The target is the nucleoid-associated protein BN4_10247 from Pseudodesulfovibrio, or possibly one domain of it: MKGMNEMIRQAQVMQRKMSEKQEELKETIVEASSGGGMVTIKATCGQEITEVAIEDSVMEAGDKDMLQDLILTATNEALKKSKEVMEKELSSLTGGLNIPGMF

The starting design is a 69-residue minibinder: SLSINEAFNIMRAKLDKLIKKMKKKVDDGDDDDDDDDDEDEDEDDDLADVARMFAQFMRDAARIIRRAS

The predicted pose of the binder on its target:
Amino acid sequence: MKGMNEMIRQAQVMQRKMSEKQEELKETIVEASSGGGMVTIKATCGQEITEVAIEDSVMEAGDKDMLQDLILTATNEALKKSKEVMEKELSSLTGGLNIPGMF
Amino acid sequence: SLSINEAFNIMRAKLDKLIKKMKKKVDDGDDDDDDDDDEDEDEDDDLADVARMFAQFMRDAARIIRRAS
């Protein structure tokens, strides 16, 4: 019973941490740039794009195809970073669980 | 394909189920009012069952994380 109650307590701690981390990730920002900073994209780890920043020089160049490529590249990279953060946090939560009675 | 947010939701649901099952084992162990209280063997079996349930949860989580790429 005491060992079981401790396992229940540890599982409840993990449940709380998992819920807290999921909410934190909705507000966690990742950033990616393309063209050495010409376009910068910010995204949450909840898969929402929150900022598109374009340097004036890119707009002044007037090259539509270049701008579209820069946005596409930075956006895909930001989404990739977001997924990597979420994967690491999810793996860390499950990998950090200490199970009493593991023989 | 499974999004990472969906993976979180599935793992949270599985963990909630696991907690409920563990609490039920504790309640069933306390439902012993007329019998001899030699619960040492029952407690060891329950701990082994819980350890198996945790191990299964960890394997499920790893599988879910791999699917959520």

The site is largely helical and rich in methionine. The binder's first helix follows the target from Met1 to Leu25 and also reaches its Met86 and Leu90. The second helix meets the target's Met4, Met7 and Met14, along with a stretch from Leu90 to Ile99. Structures and outcomes here are computed rather than measured, with each effect judged by comparing predicted interfaces.

## Variant 1: positions 23 and 46

With tryptophan in place of Lys23 and glutamate in place of Asp46, the design is a poorer predicted binder than the start, which remains the running best. Trp23 lies against the target's Ile8 just as lysine does, so its ring finds no new partner. Glu46 only grazes the target's Met4, which the shorter aspartate sits against. The binder's Lys25 also loses Met4, while its Met58 gains the target's Met102. Either mutation could be responsible.

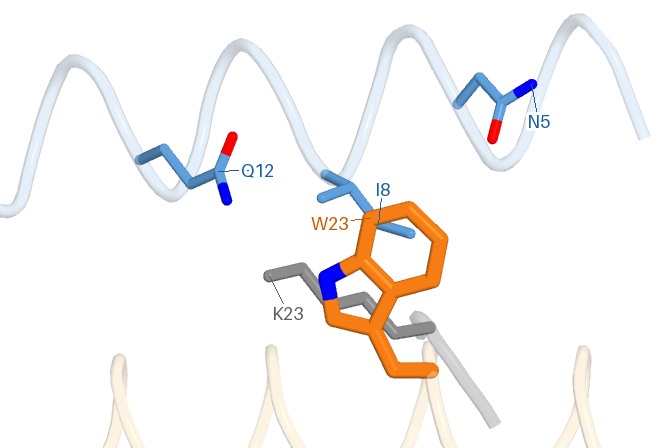
Tryptophan in place of Lys23 near the target's Asn5, Ile8 and Gln12, with the old side chain gray, the new one orange and target residues blue. The close-ups each come from a single predicted structure, whose polar contacts are dashed; the description keeps to bonds found in a majority of the models.

## Variant 2: position 8

Glycine in place of Phe8 is predicted to impair binding severely. The phenyl ring on the first helix nestles among the target's Met18, Gln22, Leu25 and Leu90, and without it the model cannot place the binder reliably. Glycine probably leaves this mostly nonpolar pocket empty, and it may loosen the helix too.

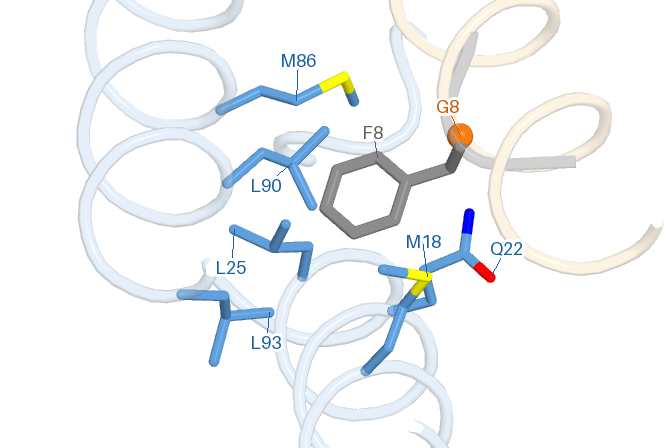
Glycine in place of Phe8, with the target's Met18, Gln22, Leu25 and Leu90.

## Variant 3: positions 30 and 61

Tyrosine in place of Asp30 and valine in place of Ala61 leave predicted binding about the same. Neither residue at position 30 holds a lasting contact, and Val61 merely brushes the target's Thr94, as alanine does. Elsewhere, the binder's Phe8 gains the target's Lys21, while its Lys25 and Leu47 lose Met4 and Met7, respectively. The mutations are not kept.

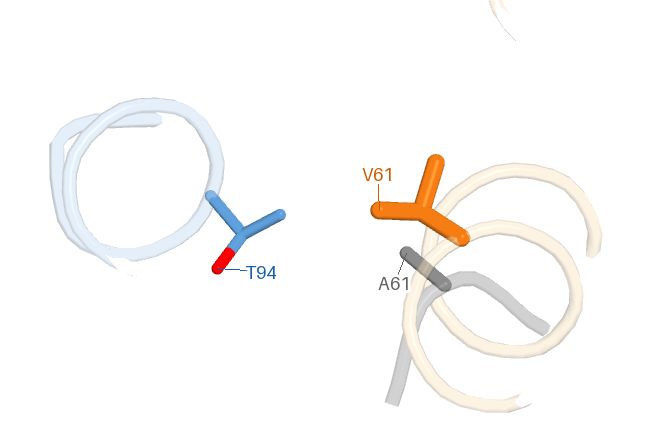
Valine in place of Ala61, beside the target's Thr94.

## Variant 4: positions 9 and 50

Histidine in place of Asn9, together with tryptophan in place of Val50, makes a far poorer predicted binder. No dependable pose emerges, so only the old contacts offer clues. Asn9 hydrogen-bonds to the target's Gln22, and Val50 fits against its Met4 and Met7. Histidine may disrupt the bond, or tryptophan may be too large for the space.

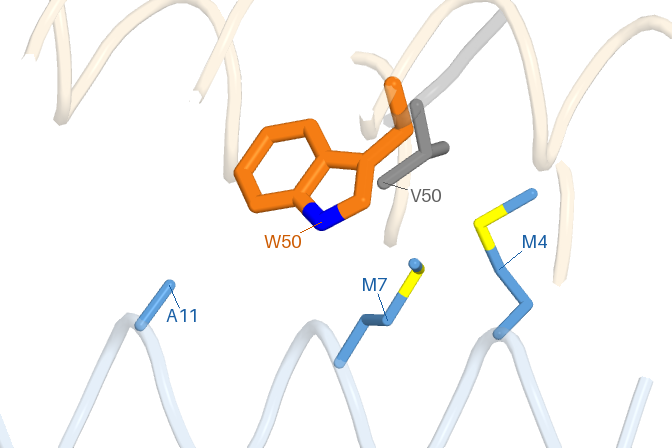
Tryptophan in place of Val50, laid onto the earlier design's pose near the target's Met4, Met7 and Ala11.

## Variant 5: positions 23 and 57

Next come tyrosine in place of Lys23 and valine in place of Phe57, a pair predicted to impair binding greatly. The binder's placement again becomes uncertain. In the running best, Lys23 meets the target's Ile8 and Phe57 covers its Met14. Valine may be too short to reach that methionine, though a ring at position 23 could also be to blame.

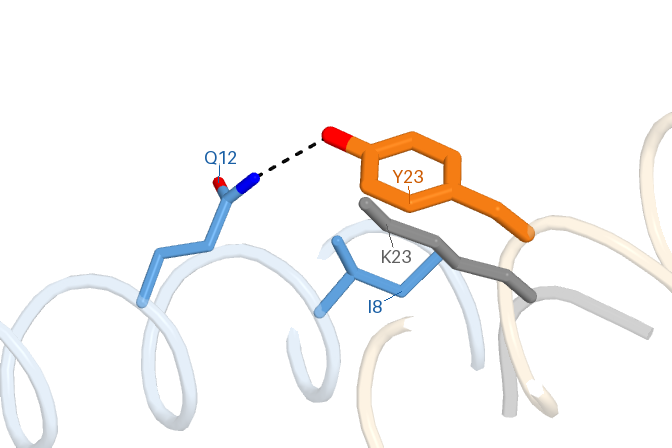
Tyrosine in place of Lys23, near the target's Ile8 and Gln12.

## Variant 6: positions 58 and 68

The variant with valine in place of Met58 and arginine in place of Ala68 is a poorer predicted binder. The long, flexible methionine rests on the target's Thr94 and Leu97, whereas valine only skims Thr94 and Ile99. Arg68 reaches the target's Lys83, bringing like charges together, and the binder's Lys25 loses the target's Met4. Lost nonpolar contact and charge repulsion are both plausible causes.

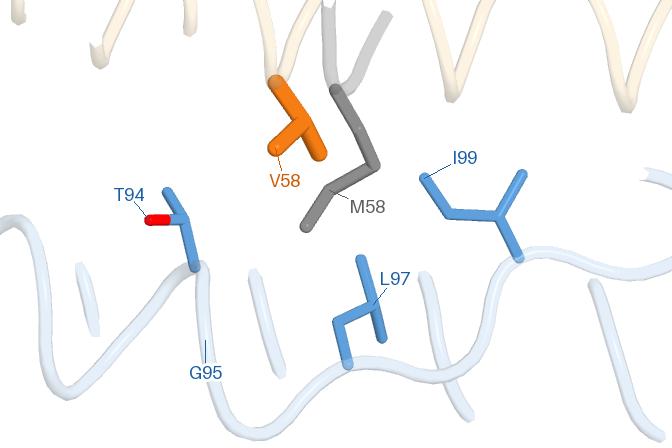
Valine in place of Met58, near the target's Thr94, Leu97 and Ile99.

## Variant 7: position 47

Alanine in place of Leu47 is predicted to improve binding, and this variant becomes the running best. Leucine on the second helix presses against the target's Met7, while alanine makes only light contact with Met4 and Met7. The binder's Arg12 settles against the target's Ser19, and its Lys25 parts from Met4. These contacts do not readily explain the gain, although leucine may simply fit awkwardly here.

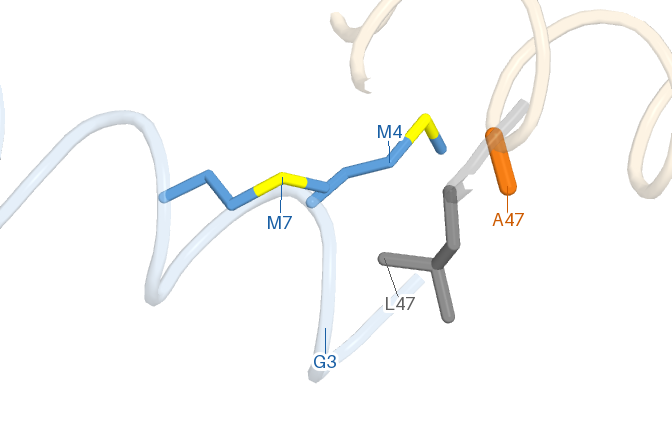
Alanine in place of Leu47, near the target's Gly3, Met4 and Met7.

## Variant 8: positions 5 and 57

Methionine in place of Asn5 and tyrosine in place of Phe57 give a better predicted binder, and both join Ala47 in the running best. Position 5 trades a hydrogen bond to the target's Gln22 for side-chain packing against Gln22 and Leu25. Tyr57 keeps an aromatic ring on the target's Met14, which the binder's Met58 now touches too, while its Phe54 loses the target's Leu97. Added nonpolar contact may help, but the credit belongs to the pair.

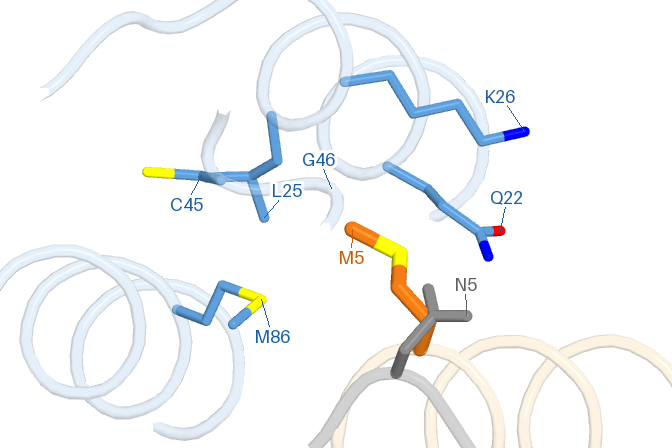
Methionine in place of Asn5, with the target's Gln22, Leu25 and Met86.

## Variant 9: position 12

Predicted binding is impaired by alanine in place of Arg12. Arginine does two jobs on the first helix, lying along the target's Met18 and Ser19 and hydrogen-bonding to its Gln22. Alanine retains only a faint contact with Met18. The position appears to benefit from a long side chain with a polar tip, so arginine stays.

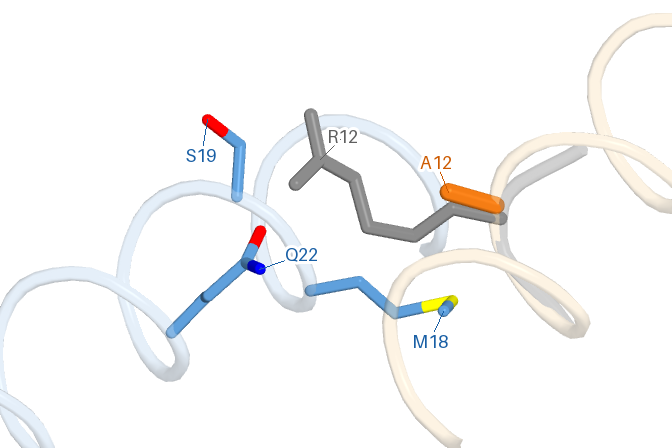
Alanine in place of Arg12, facing the target's Met18, Ser19 and Gln22.

## Variant 10: positions 8 and 47

Tryptophan in place of Phe8, with glutamate in place of Ala47, is predicted to improve binding, and both are carried forward. Phe8 by now contacts the target's Met18, Lys21, Gln22, Leu25, Leu90 and Leu93. Tryptophan keeps these, adds Glu89 and hydrogen-bonds to the backbone of the target's Met86, something a phenyl ring, lacking an NH, cannot do.

Glu47 retains alanine's contact with the target's Met4 and extends to Gly3. The binder's Met5 shifts from the target's Gln22 to Gln47, and its Met58 leaves Met14. A better-filled pocket is an appealing explanation, but glutamate may contribute as well.

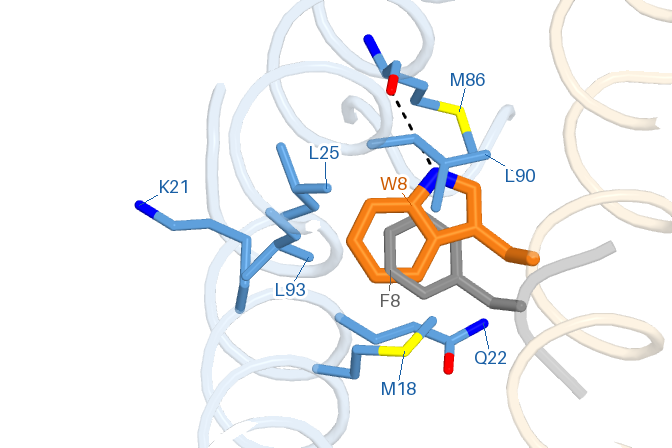
Tryptophan in place of Phe8, among the target's Met18, Leu25, Met86, Leu90 and Leu93.

## Variant 11: position 4

With alanine in place of Ile4, the design is a poorer predicted binder. Isoleucine, near the start of the first helix, spans the target's Lys83, Met86 and Glu87, while alanine reaches only Met86. The binder's Met5 picks up the target's Gly46, but its Trp8 loses the hydrogen bond to the Met86 backbone. Isoleucine may therefore both cover target surface and help position the tryptophan one turn along.

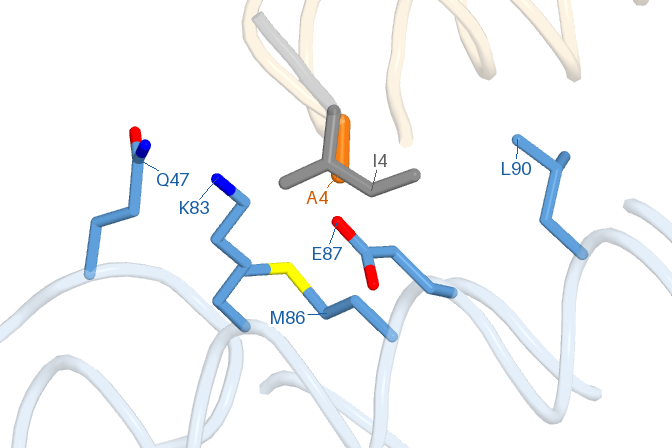
Alanine in place of Ile4, near the target's Lys83, Met86 and Glu87.

## Variant 12: positions 5 and 31

Glutamine in place of Met5 and alanine in place of Asp31 make little difference to predicted binding, and the running best stands. Methionine leans on the target's Gln47 and Met86, whereas glutamine only grazes these and Gly46. Position 31 has no persistent contact with either side chain. Close packing at position 5 seems dispensable in this setting.

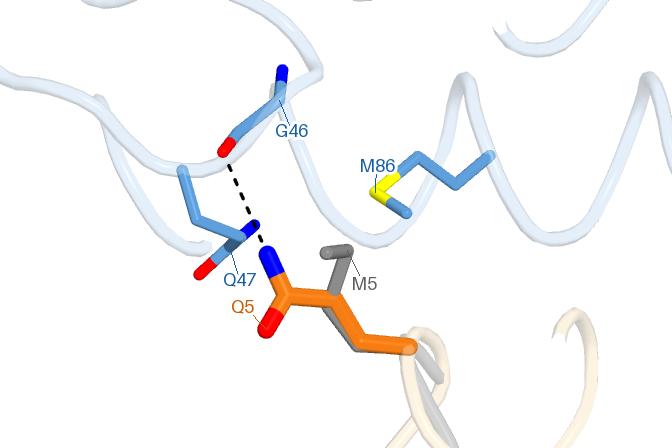
Glutamine in place of Met5, near the target's Gly46, Gln47 and Met86.

## Variant 13: position 68

Isoleucine in place of Ala68 is neither a better nor a poorer predicted binder, and it is not adopted. Alanine, at the end of the second helix, lightly touches the target's Lys83 and Glu87. Isoleucine sits more firmly against Glu87, and the backbone of the binder's Ser69 gains a hydrogen bond to Lys83. Extra contact along this charged edge apparently adds little.

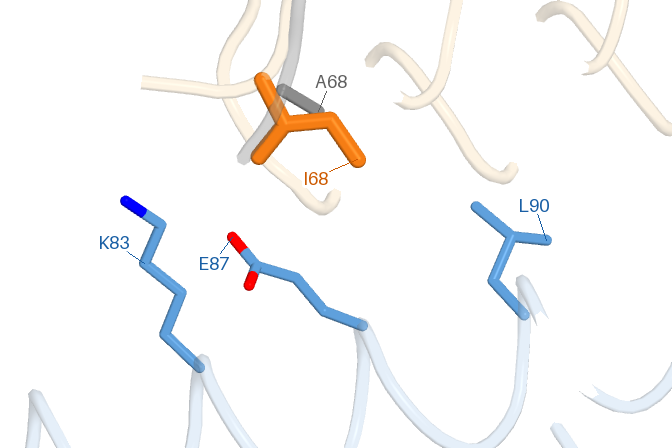
Isoleucine in place of Ala68, with the target's Lys83, Glu87 and Leu90.

## Variant 14: positions 5 and 23

Pairing glutamine in place of Met5 with glutamine in place of Lys23 leaves predicted binding essentially unchanged, so neither is kept. Gln5 holds on to the target's Met86 but not Gln47. Gln23 lies against the target's Ile8 as lysine does, suggesting that this contact needs no positive charge.

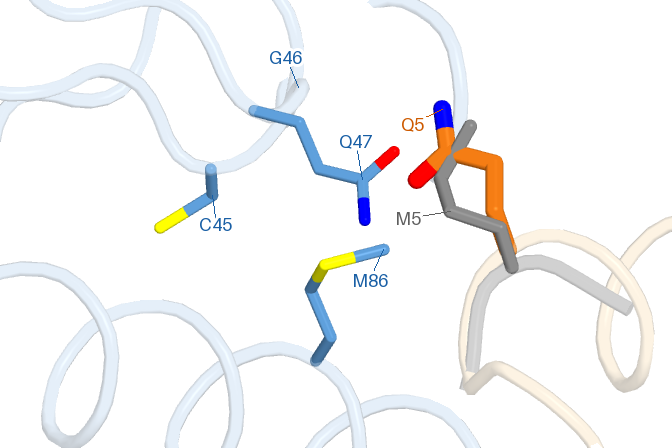
Glutamine in place of Met5, beside the target's Gln47 and Met86.

## Variant 15: positions 7 and 46

Serine in place of Ala7 and tryptophan in place of Asp46 are predicted to impair binding sharply. The model finds no convincing arrangement for the complex. In the running best, Ala7 just reaches the target's Leu90 and Asp46 sits against its Met4. Tryptophan might crowd that methionine, or serine might suit a helix beside leucine less well than alanine does.

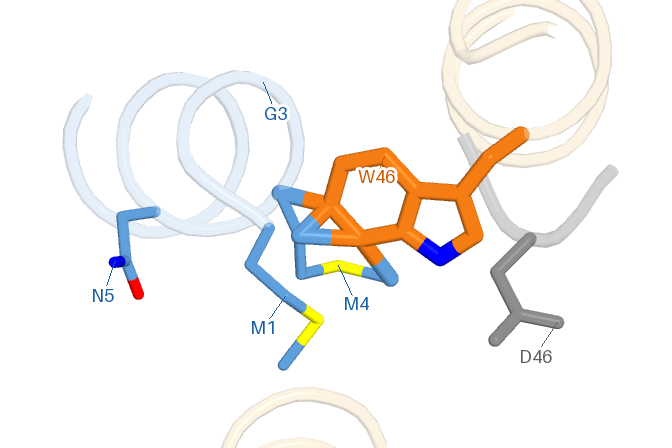
Tryptophan in place of Asp46, near the target's Met1, Gly3, Met4 and Asn5.

## Variant 16: positions 19 and 55

Tyrosine in place of Ile19 and glutamate in place of Ala55 yield a poorer predicted binder. Isoleucine fits against the target's Ala11, Gln12 and Gln15, and tyrosine exchanges Ala11 for Ile8. The binder's Lys23 loses Ile8, and its Met11 loses the target's Met18. Glu55 reaches the target's Met102, where alanine has no stable contact. The larger ring may disturb the fit of the first helix, though glutamate cannot be ruled out.

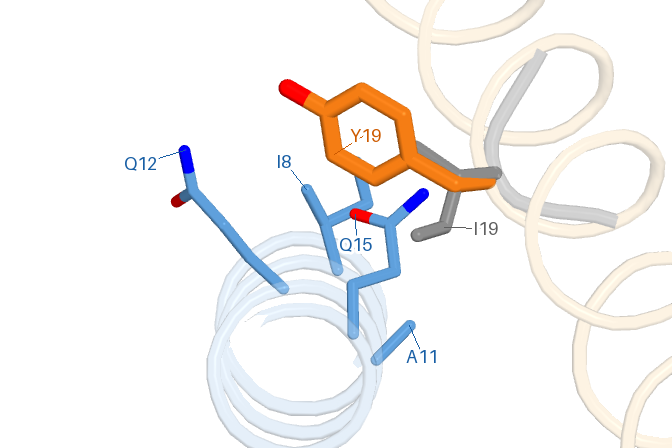
Tyrosine in place of Ile19, with the target's Ile8, Ala11, Gln12 and Gln15.

## What this target wants

The best design overall is variant 10, a far better predicted binder than the start, with a confidently modelled interface. It differs from the start by Met5, Trp8, Glu47 and Tyr57.

Its sequence is: SLSIMEAWNIMRAKLDKLIKKMKKKVDDGDDDDDDDDDEDEDEDDDEADVARMFAQYMRDAARIIRRAS

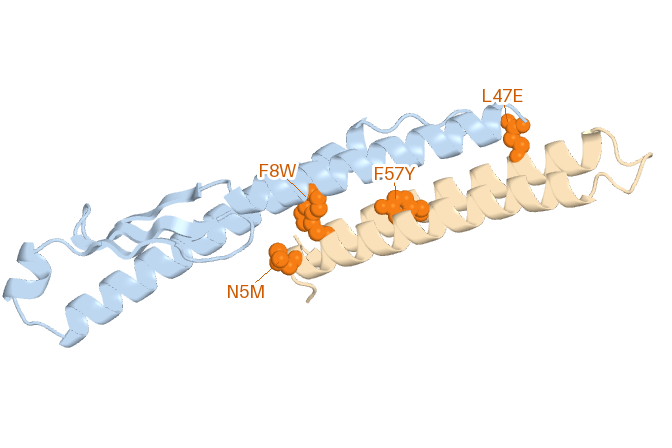
The whole final complex, with the target pale blue, the binder pale orange and side chains that differ from the start as orange spheres.

The predictions favor a large aromatic residue at binder position 8, in the pocket lined by the target's Met18, Leu25, Leu90 and Leu93. The best design has tryptophan there, bonded to the Met86 backbone. They also favor the nonpolar bulk of Ile4 beside it, and the reach and polar tip of Arg12 toward the target's Ser19 and Gln22. The binder's Asn9 and Asp16 add hydrogen bonds to the target's Gln22 and Gln15, though neither is tested alone.

The rest of the modelled interface is mostly nonpolar. The binder's Leu15, Ile19, Met22, Val50 and Phe54 cover the target's helix from Met4 to Gln15, with Tyr57 over its Met14 and Met58 against its Thr94. At binder position 47, alanine is favored over leucine, and glutamate works alongside Trp8. Position 5 accepts methionine or glutamine, and position 68 alanine or isoleucine.

The predictions argue most directly against stripping back the side chains at binder positions 4, 8 and 12. More tentatively, because the evidence comes from paired mutations, they discourage valine at 57 or 58 and bulky rings at 19, 23, 46 or 50.